Side-chain replacements in a nanobody modelled against a putative Se/S carrier protein-like domain

The target was the putative Se/S carrier protein-like domain-containing protein from a Coriobacteriales bacterium.

Target sequence: MTNFYVLFESHTYGMALYRYCRDRNICVRISPTPRAASVCCGMSLLVSPEDIEAVRKCIEESGIAVLKVVELPQQINPKRDIYC

Starting nanobody, numbered sequentially along the chain: QVQLQESGGGLVAAGGSLRLSCAASGNVSYLFWAGWYRQAPGKERELVASISSSGRTEYADSVKGRFTISRDNAKNTVYLAMASLKPEDTAVYYCAALVYLIVDGDPILDDDELYWGQGTQVTVSS

Structure prediction before any mutation:
């Protein structure tokens, strides 16, 4: 199983996209950036495979700066398994 | 239960200074991210300053050089030092945070919730 991580140069951009998507009832979660994608203390958005197309549309519509989107194996965390 | 409590707002003359505080309470291990937002009447809420768990800060252009965000990890408290205040800074200021909770002795990021304070009014008179 995999999930997607939207990566940012700035946690301000991350918070902006987070709120943009949540205002549109798109399930995104804030996550520390996985070490496989960047330094572990960065901020990223965690997106399920079912939602990634909607999130890509949000990125395009909003114009919010995104560094890249990466696909990684699912990271196990009991609190992160709570659905929107 | 996590609660954020702001304090330190009030009325100040232009050119003056204020320091806002935001204390996190409840089952909180530490703050992953915290930010100060403000909302003036008739305007959208905007992020003005933020600080990461590693201490990296970011500021809106409108406040750079005048506002300083800081944190005290021992107290789970975030501060906003505001200097050279202008009438345009008049707004309700809200603290927001992403927190690590303590769950069975382990810090777990609460990634489904951005916690908000109730806001503190800052009024800058000319």
């Amino acid at each position: 199983m995999t999930n997607f991580y939207v990566l940012f140069e700035s946690h301000t951009y991350g918070m902006a996209l987070y709120r943009y998507c949540r205002d549109r009832n798109i399930c995104v979660r804030i996550s520390p950036t996985p070490r496989a994608a960047s330094v572990c203390c960065g901020m990223s958005l965690l997106v399920s495979p079912e939602d990634i197309e909607a999130v890509r549309k949000c990125i395009e519509e909003s114009g919010i700066a995104v560094l890249k989107v990466v696909e990684l194996p699912q990271q196990i965390n009991p609190k992160r398994d709570i659905y929107c | 239960q996590v609660q954020l409590q702001e304090s330190g707002g009030g009325l100040v003359a232009a050119g003056g200074s204020l320091r806002l505080s935001c204390a996190a309470s409840g089952n909180v291990s530490y703050l992953f991210w915290a930010g100060w937002y403000r909302q003036a009447p008739g305007k959208e809420r905007e992020l003005v300053a933020s600080i990461s768990s590693s201490g990296r800060t970011e500021y809106a252009d409108s406040v750079k050089g005048r506002f300083t965000i800081s944190r005290d990890n021992a107290k789970n408290t975030v501060y906003l030092a505001m200097a050279s205040l202008k009438p345009e800074d008049t707004a309700v200021y809200y603290c927001a945070a992403l927190v690590y909770l303590i769950v069975d002795g382990d810090p777990i990021l609460d990634d489904d919730e951005l916690y908000w304070g109730q806001g503190t009014q800052v009024t800058v008179s000319s």

All structures and binding outcomes described here were predicted by computation, and none was measured.

The first variant changed leucine 101 to isoleucine in CDR3, and the predicted effect on binding was neutral. Leu101 had only grazed the target's Lys79, and isoleucine made no consistent contact, although the binder's Leu98 gained packing against target Met15. Exchanging similar side chains at the edge of the interface apparently mattered little, and the starting design remained the current lead.

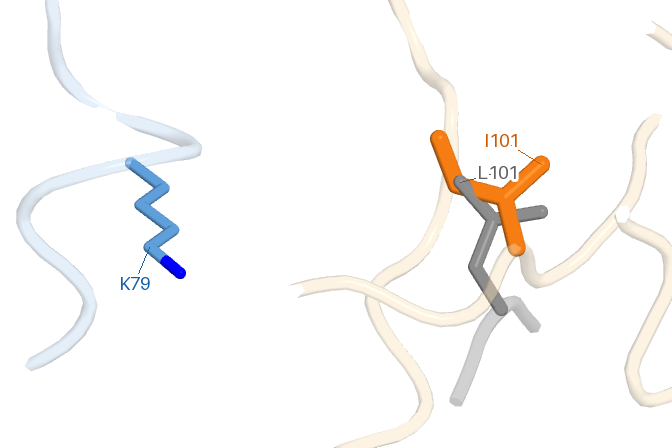
Leucine 101 to isoleucine beside target Lys79, with the old side chain in gray, the new one in orange and target residues in blue. Only one of the repeated predictions is pictured each time, with dashes for its possible hydrogen bonds; some don't hold up in repeat predictions, and the text doesn't count them.

Replacing aspartate 112 with tyrosine, also in CDR3, appeared in the predictions to compromise binding. Asp112 had formed a salt bridge with target Arg22 and rested against Ile82. The variant could not be placed reliably on the target, so its contacts were unknown. The lost charge or the bulky ring could have been responsible, and the replacement was dropped.

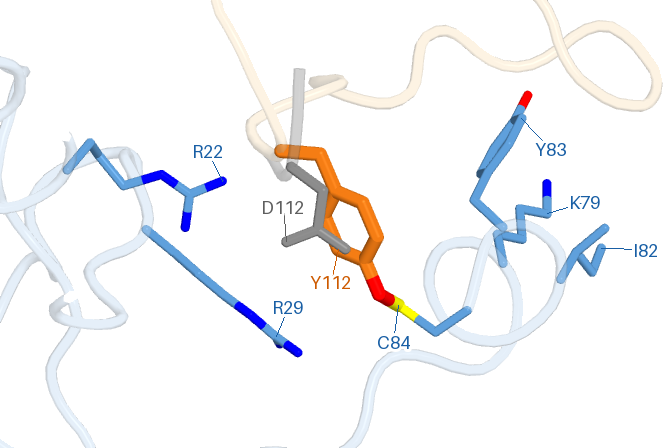
Aspartate 112 to tyrosine, with target Arg22, Arg29, Lys79 and Ile82.

Changing aspartate 111 to alanine, aspartate 112 to tyrosine and leucine 114 to methionine together yielded a looser predicted binder than the current lead. Asp111 had lain against target Arg29 and paired with Arg80, Asp112 had paired with Arg22, and Leu114 had covered Met15. No dependable binding mode emerged. Removing acidic groups that faced arginines was a plausible cause, but the replacements could not be judged separately, and none was kept.

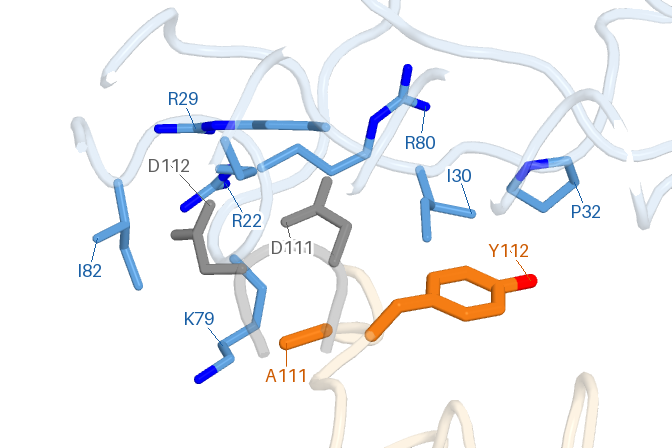
Aspartate 111 to alanine and aspartate 112 to tyrosine, overlaid on the earlier pose near target Arg22, Arg29 and Arg80.

For serine 52 to aspartate, in CDR2, the predicted effect was favorable. Serine had scarcely reached the target's helical His11, whereas aspartate packed against it. The larger side chain probably filled this space better, and a carboxylate is a reasonable neighbor for a polar imidazole ring. This variant became the current lead.

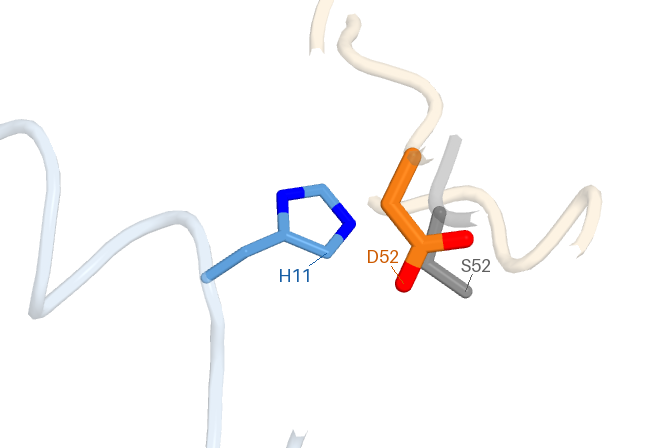
Serine 52 to aspartate beside target His11.

Replacing phenylalanine 32 with glutamine, in CDR1, appeared to compromise predicted binding severely. The phenyl ring had rested on target Ile30, Pro32 and Met43, a nonpolar patch on the strands. With glutamine the model found no convincing arrangement of the complex, presumably because a flexible amide was a poor cover for that surface. Phe32 was retained.

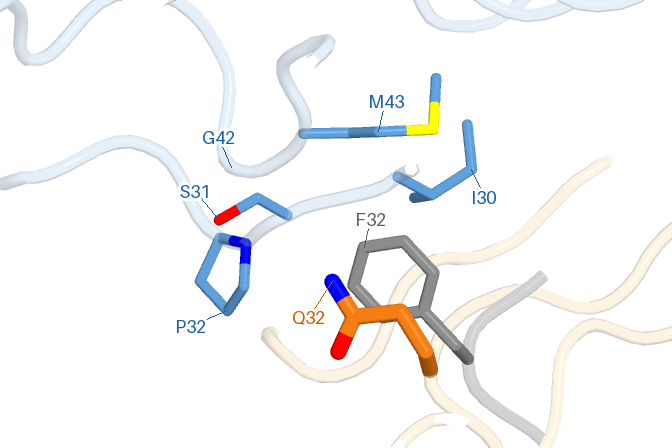
Phenylalanine 32 to glutamine, with target Ile30, Pro32 and Met43.

Changing tyrosine 100 to glutamine in CDR3 gave a binder expected to be looser than the current lead. Tyr100 had packed against target Asp81, and the variant's position on the target was uncertain. The ring may have supported the loop as well as touching the target, although the contacts could not establish this. The lead was unchanged.

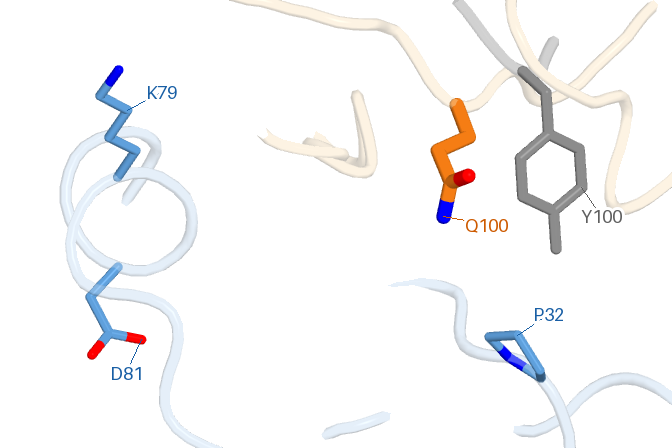
Tyrosine 100 to glutamine, with target Pro32, Lys79 and Asp81.

The computed effect of aspartate 111 to isoleucine was unfavorable. In the current lead, Asp111 lay against target Arg29, Ile30 and Lys79, formed a salt bridge with that lysine, and hydrogen-bonded through its backbone to Tyr18. The isoleucine variant had no well-defined pose and was set aside. As with the earlier alanine, the result suggested that these basic surroundings suited an acidic side chain.

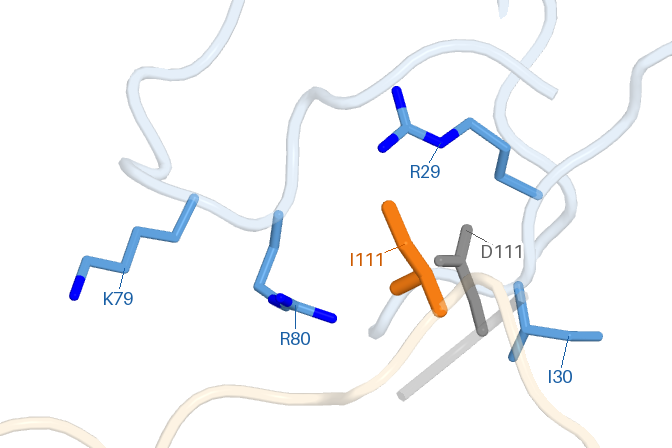
Aspartate 111 to isoleucine, with target Arg29, Ile30, Lys79 and Arg80.

Three CDR3 replacements, leucine 98 to valine, aspartate 111 to glutamate and aspartate 112 to valine, together appeared to boost predicted binding. The nanobody shifted on the target. Val98 kept the contact with target Ile30 but gave up Met15. Glu111 traded the aspartate's contacts for a hydrogen bond to Asn77 and packing against Arg80. Val112 settled onto Ile30 and Pro32, whereas Asp112 had by then only brushed Tyr18, Arg22 and Arg29.

Elsewhere, the binder's Tyr100 and Leu114 gained contacts with target Pro32 and Ile30, respectively, and its Asp110 backbone bonded to Arg80, while CDR2 lost some contacts along target Glu9 to His11. Better coverage of the nonpolar patch may have outweighed these losses, but no single replacement could be credited. Charge at binder position 112 was evidently dispensable in this setting, which made bulk a likelier explanation for the earlier tyrosine result. All three replacements entered the current lead.

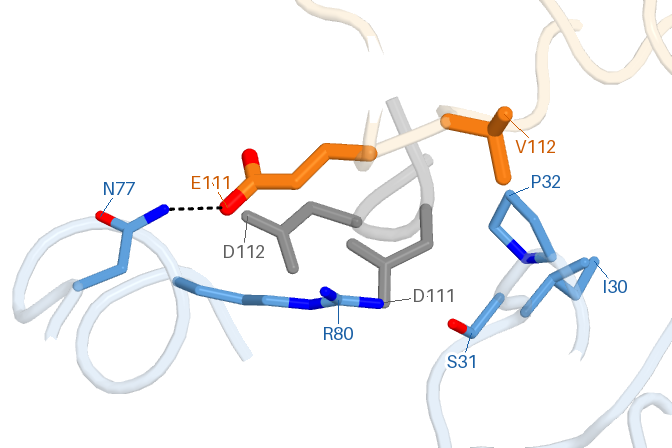
Aspartate 111 to glutamate and aspartate 112 to valine near target Ile30, Pro32, Asn77 and Arg80, with the previous binder overlaid on the new pose.

Changing glutamate 58 to leucine in CDR2 yielded a much looser predicted binder. Glu58 had hydrogen-bonded to target Ser10 and Thr12, where a loop enters a helix. Leucine offers no polar group to such hydroxyls, which may explain why the variant could not be positioned with confidence. It was discarded.

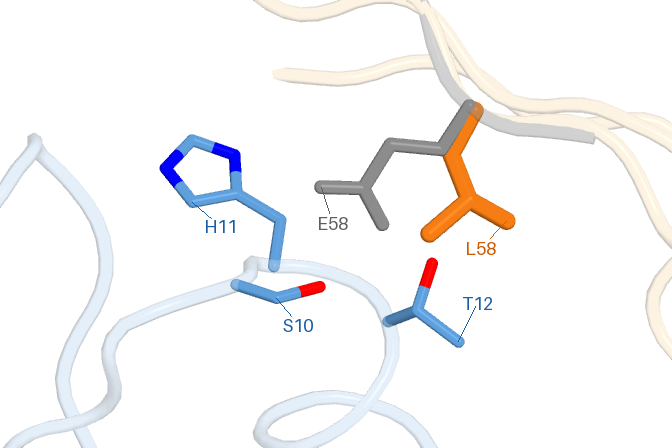
Glutamate 58 to leucine, overlaid on the earlier pose beside target Ser10, His11 and Thr12.

For phenylalanine 32 to leucine, tyrosine 100 to glutamine and leucine 114 to glutamate combined, the predicted effect was strongly unfavorable. Leu32 kept target Pro32 but lost Gly42 and Met43, and Gln100 no longer held the tyrosine's contact with Pro32. Glu114 exchanged packing on Met15, Tyr18 and Ile30 for a salt bridge to Arg19. The pose moved, and the binder's Tyr37 also bonded to Arg19, while binder residues 110 to 112 lost contacts. The new polar interactions seemingly could not repay the lost packing, though each replacement's share was unresolved. The lead stood.

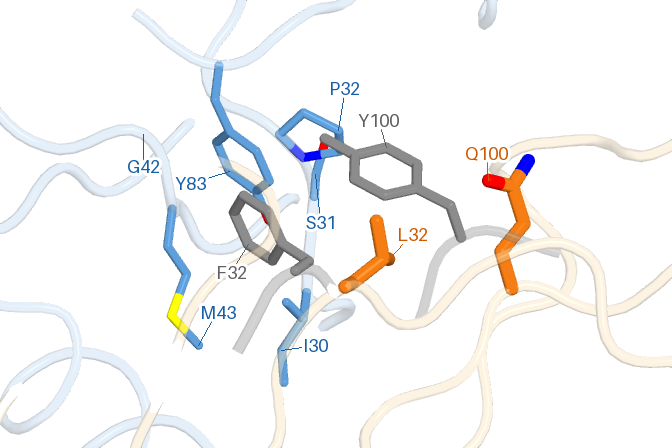
Phenylalanine 32 to leucine and tyrosine 100 to glutamine, with target Pro32, Gly42, Met43 and Tyr83.

Replacing phenylalanine 32 with valine appeared in the model to weaken binding greatly. Phe32 had spanned target Pro32, Gly42 and Met43, and no reliable complex was obtained without it. Since valine is also nonpolar, the patch probably required the reach and flat face of a ring as well. The replacement was not adopted.

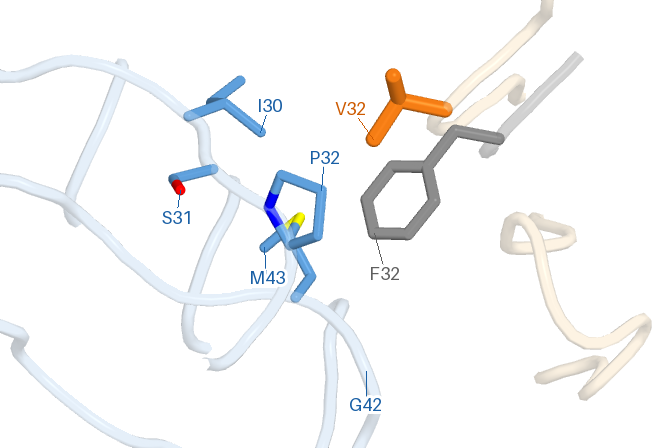
Phenylalanine 32 to valine, with target Pro32, Gly42 and Met43.

Changing glutamate 58 to arginine produced a binder predicted to be far looser. The glutamate had bonded to target Ser10 and Thr12, and the variant's placement was again uncertain. Arginine is longer, oppositely charged and donates hydrogen bonds instead of accepting them, so it probably suited the start of this helix poorly. Glu58 stayed.

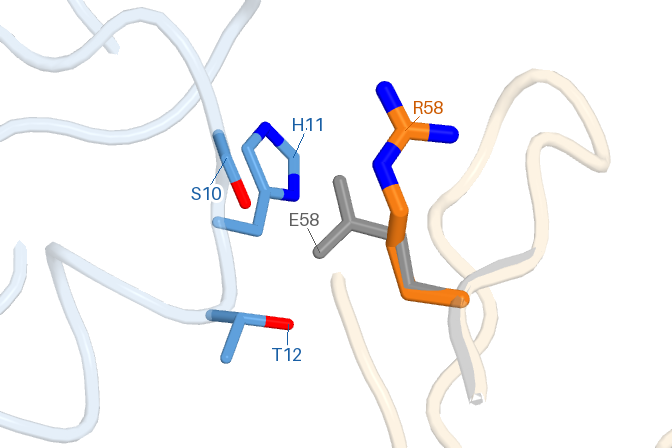
Glutamate 58 to arginine, overlaid on the earlier pose beside target Ser10, His11 and Thr12.

The computed effect of glutamate 58 to tyrosine was neutral. The hydrogen bonds to target Ser10 and Thr12 gave way to packing against Thr12, and the binder's Asp110 lost its backbone bond to Arg80. The carboxylate was therefore not indispensable. Ring packing may have compensated for it, although the contacts did not show why leucine could not do likewise. The current lead kept its glutamate.

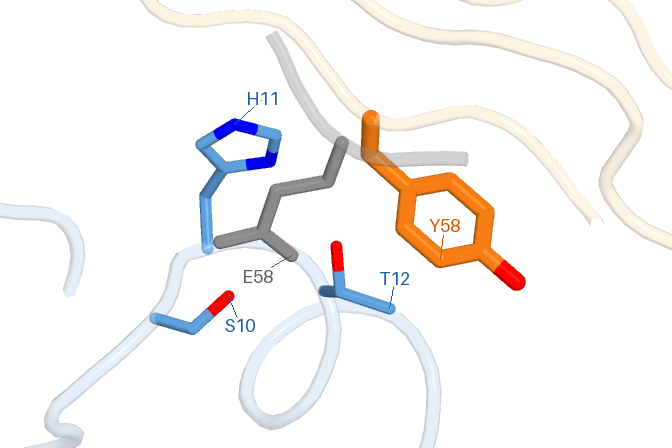
Glutamate 58 to tyrosine, with target Ser10, His11 and Thr12.

Replacing serine 50 with tyrosine in CDR2 appeared to compromise predicted binding heavily. Serine had made only slight contact with target Thr12, whereas tyrosine packed against His11 and bonded to its backbone. However, the nanobody moved. Its Trp33 left target Met43, Tyr100 left Pro32 and Asp110 lost its bond to Arg80, while Phe32 gained Ile30, and Val103 and Ile108 gained Lys79. The ring seemed to win its local contacts by displacing a better overall fit, and it was not kept.

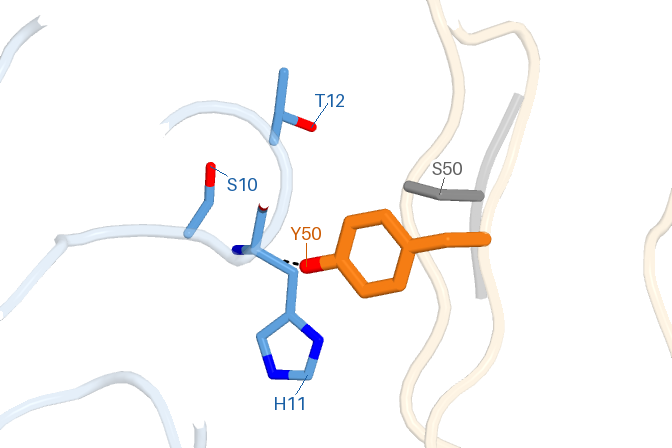
Serine 50 to tyrosine, with target Ser10, His11 and Thr12.

Changing phenylalanine 32 to arginine yielded a much looser modelled binder. In place of the ring's packing on target Pro32, Gly42 and Met43, there was no trustworthy pose to examine. Arginine has ample length, but burying its charge on a nonpolar surface would be costly. Together with the other replacements here, this pointed to a need for both size and nonpolar character, and the lead was unaltered.

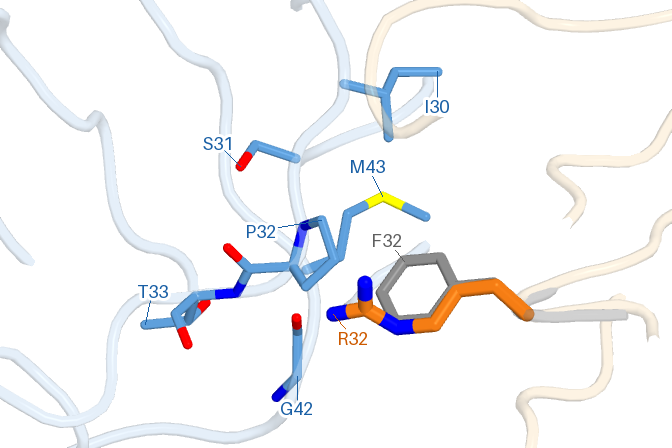
Phenylalanine 32 to arginine, overlaid on the earlier pose near target Ile30, Pro32, Gly42 and Met43.

For leucine 114 to asparagine, in CDR3, the predicted effect was strongly unfavorable. Leucine had packed against target Met15, Tyr18 and Ile30, bridging helix and strand, while asparagine merely skimmed Met15 and Tyr18. New contacts from the binder's Phe32 to Ile30 and from Val98 to Met15 did not offset this. The site apparently needed a nonpolar side chain, consistent with the earlier glutamate variant, and Leu114 was retained.

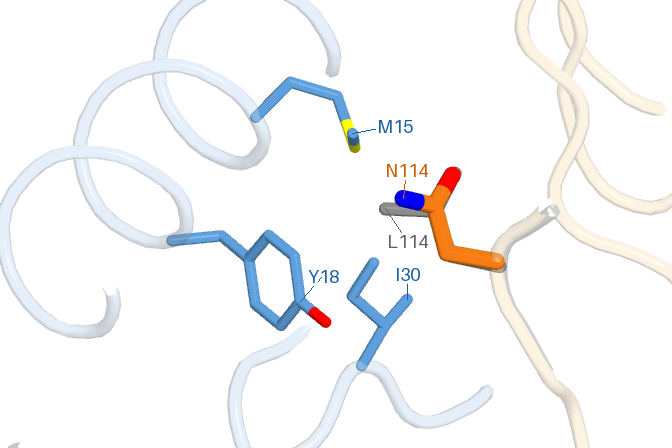
Leucine 114 to asparagine, with target Met15, Tyr18 and Ile30.

Replacing tryptophan 33 with leucine, aspartate 52 with glutamine and tyrosine 100 with leucine appeared, in combination, to reduce predicted binding sharply. Leu33, in CDR1, still met target His11 and Met15 but no longer reached Met43. Gln52 kept the packing on His11 and added a hydrogen bond, while Leu100 left Pro32 and only grazed Tyr83. The binder's Glu58 regained contacts, but Asp110 and Val112 lost their hold on target Arg80 and Pro32, respectively. The missing aromatic surface was a likely, though unisolated, cause, and the variant was dropped.

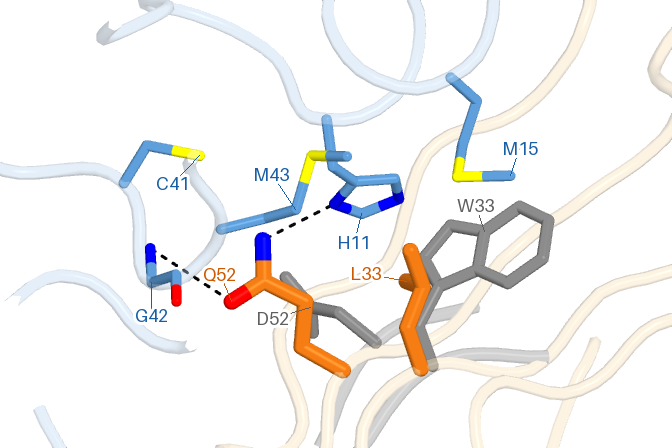
Tryptophan 33 to leucine and aspartate 52 to glutamine, with target His11, Met15 and Met43.

Changing glutamate 113 to histidine in CDR3 yielded a tighter predicted binder. Glu113 had no persistent target contact, and histidine only just reached Tyr18. Elsewhere, the binder's Phe32 gained target Ile30, and Arg56 bonded to the Glu9 backbone and, through its own backbone, to His11. Contacts from Tyr100 to Pro32, Asp110 to Arg80 and Val112 to Ile30 were lost. The histidine's own contact did not explain the gain, which may have come from an adjustment of the loop. This variant became the current lead.

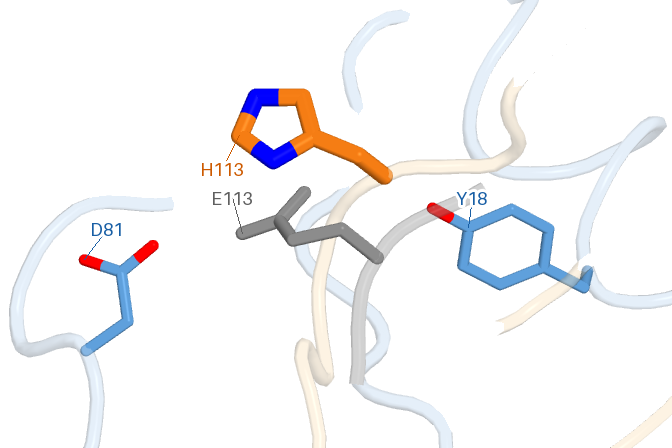
Glutamate 113 to histidine near target Tyr18 and Asp81, with the previous binder overlaid on the new pose.

That design was the best overall. It carried Asp52, Val98, Glu111, Val112 and His113, had a confidently modelled interface, and was predicted to bind far better than the starting nanobody.

Final sequence: QVQLQESGGGLVAAGGSLRLSCAASGNVSYLFWAGWYRQAPGKERELVASIDSSGRTEYADSVKGRFTISRDNAKNTVYLAMASLKPEDTAVYYCAAVVYLIVDGDPILDEVHLYWGQGTQVTVSS

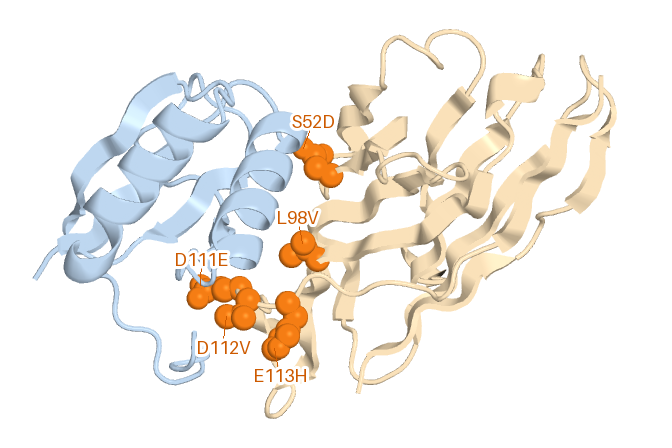
The final complex, with the target in pale blue, the binder in pale orange and side chains that differ from the start as orange spheres.

Taken together, the predictions favored nonpolar coverage of target Met15, Ile30, Pro32 and Met43. Binder position 32 was best served by phenylalanine and position 114 by leucine, with Trp33 and Val98 completing the cover. Tyr100 was worth retaining, although its role was unclear. Around target Glu9 to Thr12, the predictions favored a small residue at binder position 50, aspartate at 52 against His11, and glutamate at 58, where tyrosine was also tolerated. The target's basic residues were best met by acidic ones: in the final model, binder Glu111 formed salt bridges with Arg29 and Arg80, and Asp106 with Lys79. Valine was accommodated at binder position 112, and histidine was preferred to glutamate at 113.

The changes that the predictions disfavored were smaller or polar side chains at binder position 32, polar ones at 114, leucine or arginine at 58, loss of the acid at 111, and a bulky ring at 50 or 112. Variants that gained a hydrogen bond or salt bridge while giving up packing on the central nonpolar surface were predicted to bind less well.